The target is an AraC-like protein from Burkholderiaceae.

Target sequence: MDIESFKADLTNTGYQEVLEKTYAPNQFIETHKHPFRARAVITAGEMTISWGAVSREYRVGDIFEIEAGDEHSEQYGPTGATYLVGRKFPA

Starting minibinder sequence: NRQLRPIADIIARVQNAKGDIEVNAEAEIDGETVWISLQKKGNIYTVELVFRVGSRIGSVTVEAKVSGMTPLQAVEEAVKELRKLQ

A model of the two together, with the target as the first chain:
């Protein structure tokens, strides 16, 4: 999915805030949560998201979704990563 | 204020960090639940506040040079901007 199509999909499914996030090589973001749902596409590098014992790796072109209130941690790969993320509050 | 303690905690963690770091917290600011992200990347602090505005999402982003502001000052600036938006 190209970036324009991803942004359009975000808008059409109710995501409002769209921004780019860039993380350093091997950076780790400890377990946290947020009150909004996040949907993002990886545009550079790679990362792994863990929900407790469950982990999934994301590479360029992969999309991740994190529900509001779900605890997760983030491990960035050896070249870091960049993603484009949309956010929305649950109804 | 108990509601502001998570903010003080993440400020301290970023203040004491030697390298790049991002920390997140939820706190109540003026009776509103606000998600805060405080990042140090290179020589830049970035503060992001995300909050509900009626049925919509509201957000504030502040960037500041590490040489020009403390993490506390960057957060204070973001809260000022949030207050303009209610």
């Amino acid at each position: 999915m190209d970036i324009e199509s991803f942004k359009a999909d975000l808008t059409n499914t109710g995501y409002q805030e769209v921004l780019e996030k860039t993380y350093a090589p091997n950076q780790f973001i400890e377990t946290h949560k947020h009150p909004f749902r996040a949907r993002a596409v990886i545009t550079a590098g790679e990362m792994t998201i863990s929900w407790g014992a469950v982990s999934r790796e994301y590479r360029v072109g992969d999309i991740f979704e994190i529900e509001a209130g779900d605890e997760h941690s983030e491990q960035y790969g050896p070249t870091g990563a960049t993603y484009l993320v949309g956010r929305k509050f649950p109804a | 204020n108990r509601q502001l303690r998570p903010i003080a905690d993440i400020i301290a963690r970023v203040q004491n960090a030697k390298g790049d770091i991002e920390v997140n917290a939820e706190a109540e600011i003026d009776g509103e639940t606000v998600w805060i992200s405080l990042q140090k990347k290179g020589n830049i602090y970035t503060v992001e506040l995300v909050f509900r505005v009626g049925s919509r999402i509201g957000s504030v982003t502040v960037e500041a040079k590490v040489s020009g502001m403390t993490p506390l000052q960057a957060v204070e600036e973001a809260v000022k901007e949030l207050r303009k938006l209610q």

All structures here are computed, and every change in binding reflects a prediction about the variant's interface rather than a measurement.

The first variant carries N24T, in strand 1 of the binder, where Asn24 lies against target His32 and hydrogen-bonds to it. Incorporating N24T is predicted to leave affinity about the same. Thr24 only grazes His32, while binder Trp35 gains a hydrogen bond to the backbone of target Lys33, which may offset the loss. The starting design remains the template, the best design so far, on which each variant is built.

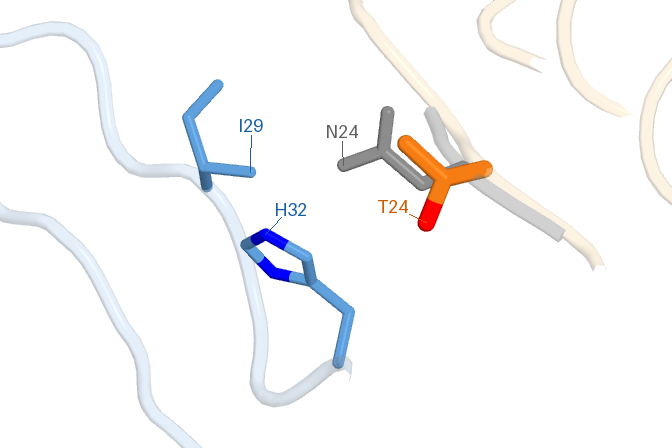
N24T near target Ile29 and His32, with the old side chain gray, the new one orange and target residues blue. Only one of the repeated predictions is pictured each time, with dashes for its possible hydrogen bonds; a bond that most other predictions lack is treated as absent in the text.

R13A+W35I replaces binder Arg13, which forms a salt bridge from helix 1 to target Glu30, and binder Trp35, which rests on target His34, Pro35 and Phe36 from strand 2. The binder with this pair is predicted to be a far weaker hit than the template. No reliable bound structure emerges. Losing either the charge pair or the broad aromatic surface could be responsible.

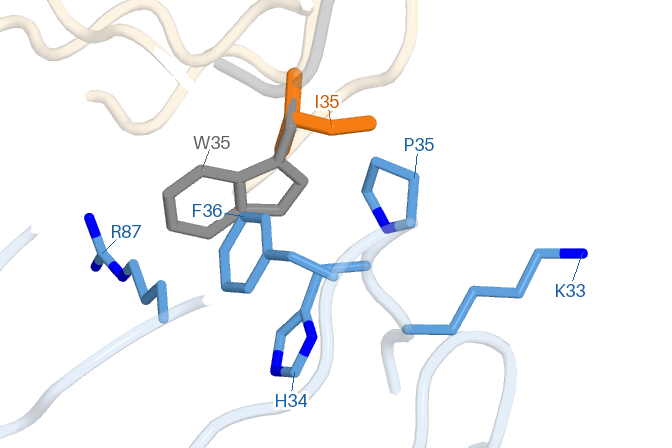
W35I overlaid on the earlier pose, with target Lys33, His34, Pro35, Phe36 and Arg87.

R13P changes only the arginine that pairs with target Glu30. Following this replacement, the binder is expected to bind less tightly. Its placement on the target is again uncertain. Proline removes the charge and may also distort the helix, so the cost need not come from the salt bridge alone.

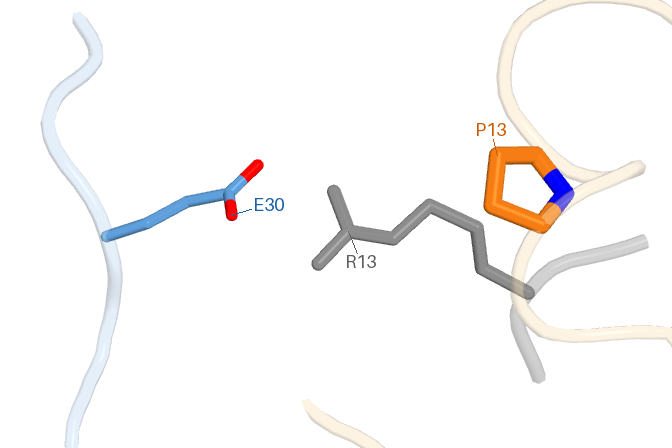
R13P overlaid on the earlier pose, with target Glu30.

E48I lies in strand 3, where binder Glu48 forms salt bridges with target Lys21 and Arg87, close to the like charge of target Glu17. For this variant, the modelled interface binds far worse. No dependable pose is found, but a hydrophobic side chain probably leaves this charged patch without a suitable partner.

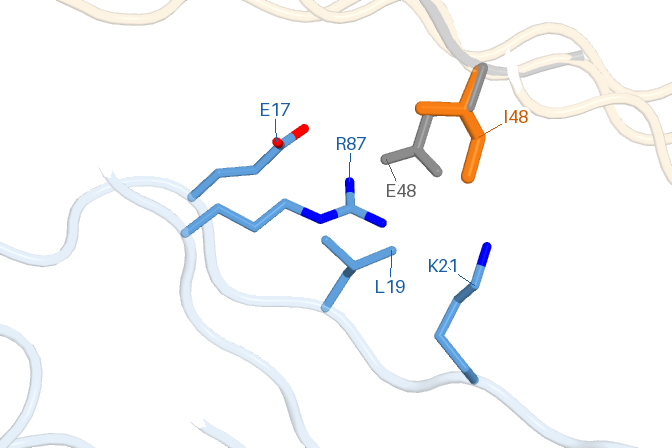
E48I overlaid on the earlier pose, with target Glu17, Leu19, Lys21 and Arg87.

R56Q replaces a binder arginine in strand 4 that only brushes target Gln16 and Phe89. Checked in silico, it looks like a wash. Gln56 settles against Gln16, and binder Trp35 again bonds to the target Lys33 backbone. The positive charge seems dispensable, and the template stays.

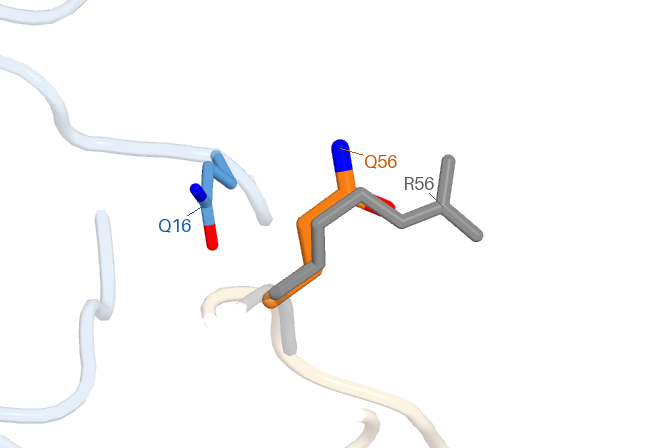
R56Q beside target Gln16.

R52D reverses a charge in strand 3, where binder Arg52 leans on target Phe89 and hydrogen-bonds to the backbone of target Pro90. Incorporating it is not expected to alter affinity appreciably. Asp52 touches target Pro35 instead, and binder Asn24, Glu26 and Val50 each lose an interaction, with target His32, Pro35 and Phe36 respectively. The contacts do not explain why this costs so little.

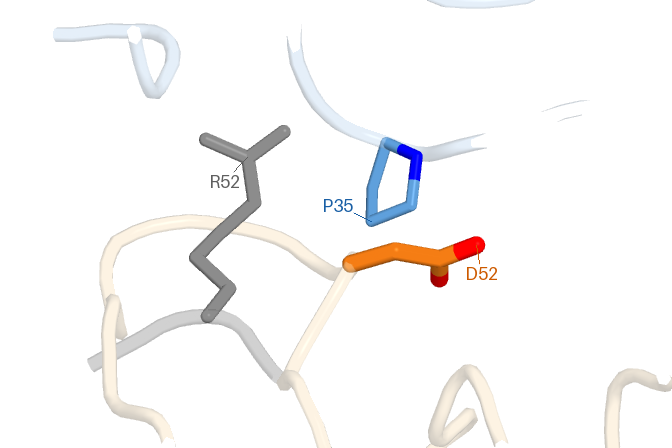
R52D beside target Pro35, with the old binder overlaid on the new pose.

I57W sits in strand 4, where binder Ile57 contacts target Gln16, Glu17, Arg87 and Phe89 and makes a backbone hydrogen bond to Gln16. The binder with I57W is predicted to be a far stronger hit, and it becomes the template. Trp57 lies against target Pro35, Phe89 and Pro90 and hydrogen-bonds to the Pro90 backbone. The indole probably suits this site because it offers both a flat face for these rings and an NH for a carbonyl.

The surrounding contacts shift too. Binder Trp35 bonds to the target Lys33 backbone, and binder Val50 reaches target Pro35 as binder Glu26 leaves it. Binder Asn24 loses its hydrogen bond to target His32, and binder Glu48 its salt bridge to target Lys21.

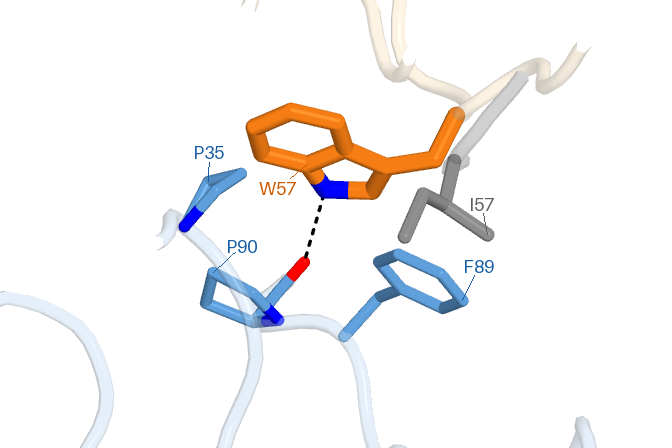
I57W with target Pro35, Phe89 and Pro90, the old binder overlaid on the new pose.

W57Y puts a different aromatic residue where the tryptophan meets target Pro35, Phe89 and Pro90. Following W57Y, the binder is predicted to hold the target less tightly. Tyr57 touches the same residues but lacks the bond to Pro90, suggesting that the indole's hydrogen bond, its greater area or both matter.

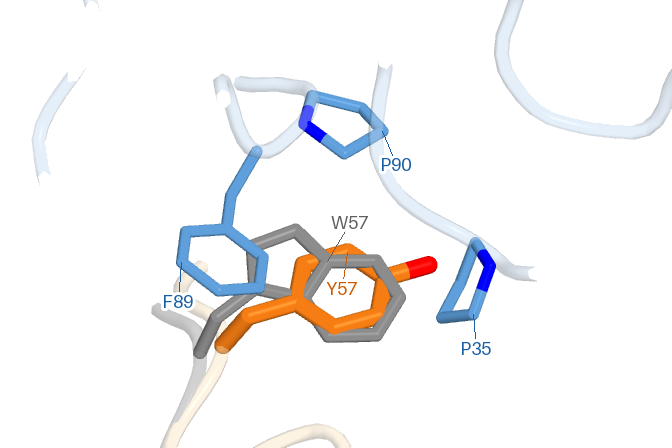
W57Y with target Pro35, Phe89 and Pro90.

V50I enlarges a binder residue in strand 3 that touches target Pro35 and Phe89. For the V50I variant, the computed interface binds better, and the replacement joins the template. Ile50 keeps both contacts and adds target Phe36, so its extra carbon likely fills space in this hydrophobic patch.

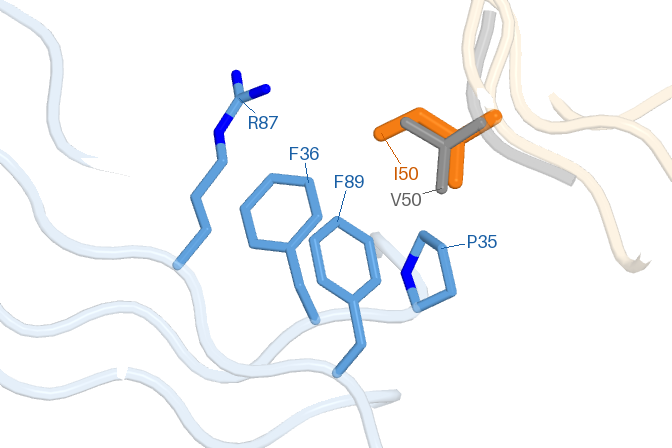
V50I with target Pro35, Phe36, Arg87 and Phe89.

I10K+I21A changes binder Ile10, in helix 1 with no persistent target contact, and binder Ile21, in strand 1 and just within reach of target Gln27. Checked in silico, the pair looks like an upgrade, and both are carried forward. Lys10 rests against target Glu30, while Ala21 still only skims Gln27. A positive charge near the glutamate is a plausible benefit, although no salt bridge appears and neither replacement is tested alone.

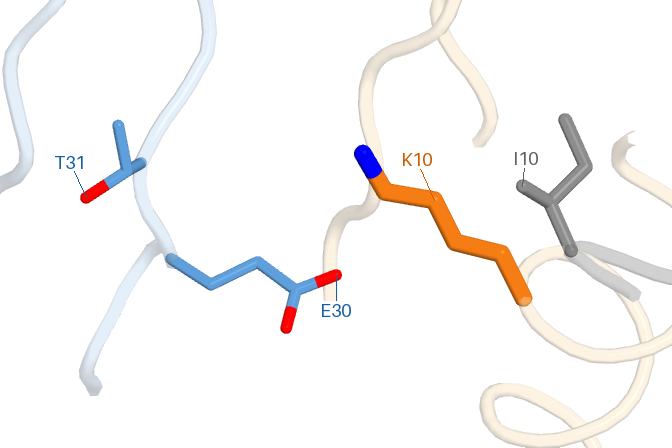
I10K with target Glu30 and Thr31.

Y45F removes the hydroxyl from binder Tyr45, a strand 3 residue without lasting target contact. Incorporating Y45F leaves predicted affinity about where it is. Phe45 also stays off the target, which probably explains the indifference, and the template keeps tyrosine.

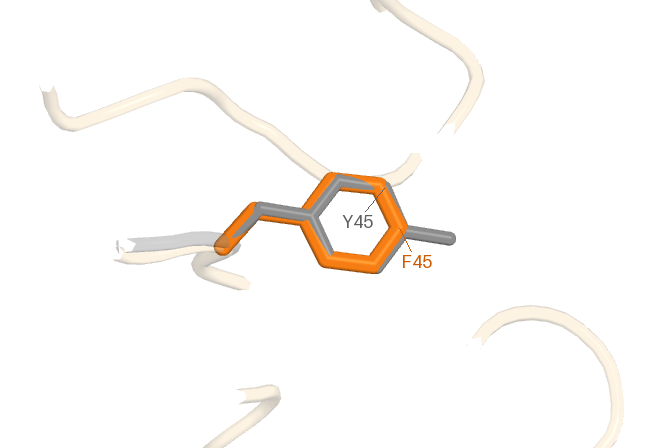
Y45F, with no target residue close enough to draw.

D20L alters a binder loop, where Asp20 sits against target Ala24. The binder with D20L is a weaker predicted hit than the template. Leu20 finds no stable partner, although binder Ala21 now settles on target Gln27. The short, polar aspartate may better support the loop shape that reaches Ala24.

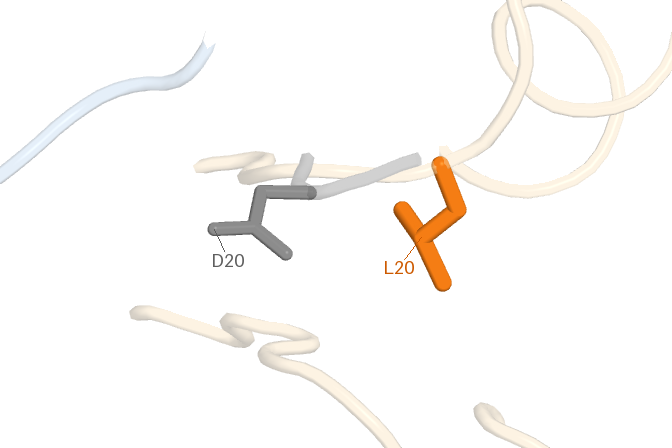
D20L, with the old binder overlaid on the new pose and no target residue close enough to draw.

K41T+W57I replaces binder Lys41, which hydrogen-bonds from strand 2 to the target Thr22 backbone, and the tryptophan lying on target Pro35, Phe89 and Pro90. Following these replacements, the binder is expected to bind less tightly. Thr41 loses touch with the target, and Ile57 retains only Phe89. The earlier comparison of isoleucine and tryptophan points to position 57, leaving the share of K41T unknown.

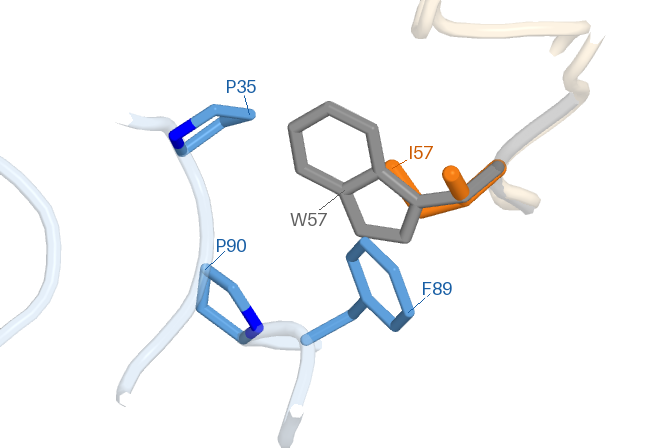
W57I with target Pro35, Phe89 and Pro90.

E22L lies in strand 1, where binder Glu22 contacts target Tyr23 and Ile29 and hydrogen-bonds to the tyrosine. For this variant, the modelled interface binds about as well, and the template is unchanged. Leu22 keeps both contacts without the hydrogen bond. Binder Glu26 gains a salt bridge to target Lys33, while binder Trp35 loses its bond to that residue's backbone and its contact with target His34 and Phe36. These gains and losses may cancel.

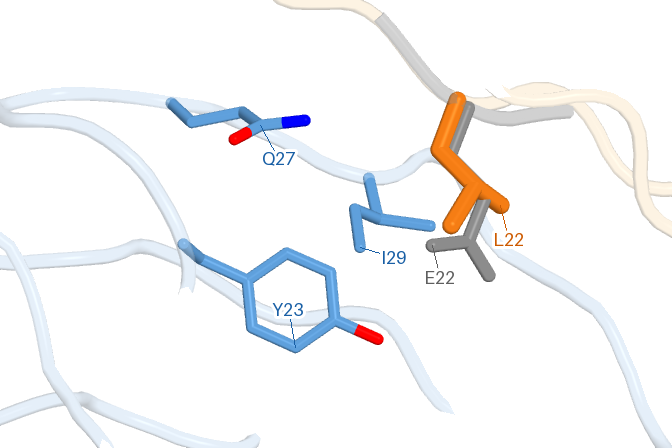
E22L with target Tyr23, Gln27 and Ile29.

E48K reverses the charge of binder Glu48, now paired with target Arg87 and still near target Glu17. Checked in silico, it looks like a downgrade. Lys48 forms a salt bridge with Glu17 but brings positive charge close to Arg87. Together with E48I, this suggests that complementing Arg87 matters more than relieving repulsion from Glu17.

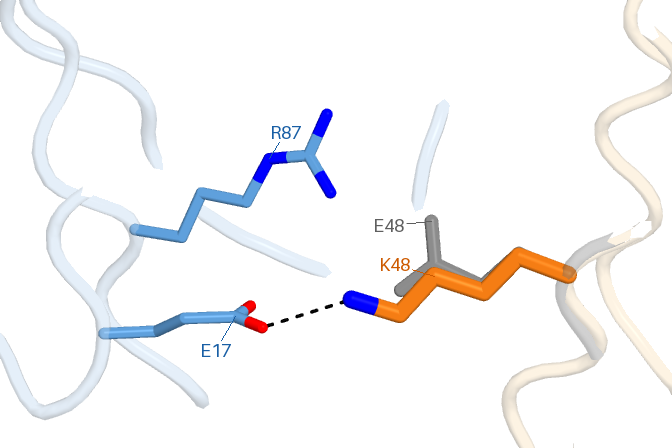
E48K with target Glu17 and Arg87.

V23K+W57V changes binder Val23, a strand 1 residue in marginal contact with target Glu30, and the tryptophan covering target Pro35, Phe89 and Pro90. Incorporating both is predicted to reduce affinity. Binder Lys23 forms a salt bridge with Glu30, but binder Arg13 loses its own, and Val57 reaches only Phe89. One salt bridge apparently just substitutes for another while the indole's contacts are lost, though the two effects are not separated.

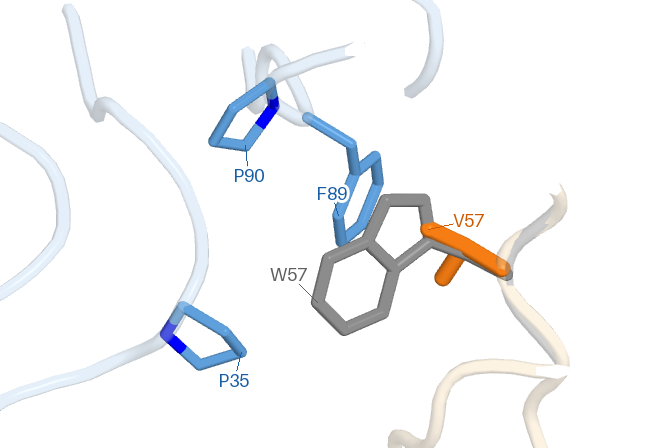
W57V with target Pro35, Phe89 and Pro90.

The best design overall carries I10K+I21A+V50I+I57W. Its interface is modelled with confidence, and it is predicted to bind far better than the start.

Final sequence: NRQLRPIADKIARVQNAKGDAEVNAEAEIDGETVWISLQKKGNIYTVELIFRVGSRWGSVTVEAKVSGMTPLQAVEEAVKELRKLQ

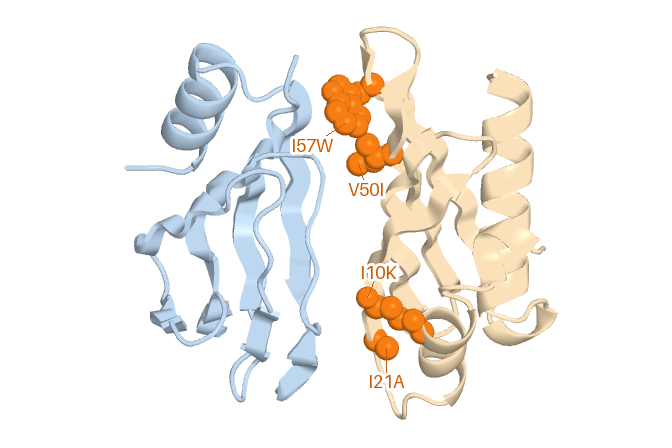
The final complex, with the target pale blue, the binder pale orange and side chains that differ from the start as orange spheres.

The predictions favor, above all, a binder that covers the target's hydrophobic patch of Pro35, Phe36, Phe89 and Pro90. Binder position 57 does best with tryptophan, which combines broad packing with a hydrogen bond to the target backbone, and position 50 prefers isoleucine to valine. Binder Trp35 covers the adjoining surface, although its contribution is never isolated and some of its contacts can be traded away.

Around this patch, the predictions favor glutamate at binder position 48 facing target Arg87, arginine at 13 facing target Glu30, and aspartate at loop position 20. Binder Lys10 and Ala21 are favored as a pair, while positions 22, 24, 45, 52 and 56 tolerate the replacements tried. The changes to avoid are a smaller side chain at 57, a hydrophobic or positive one at 48, proline at 13 and leucine at 20.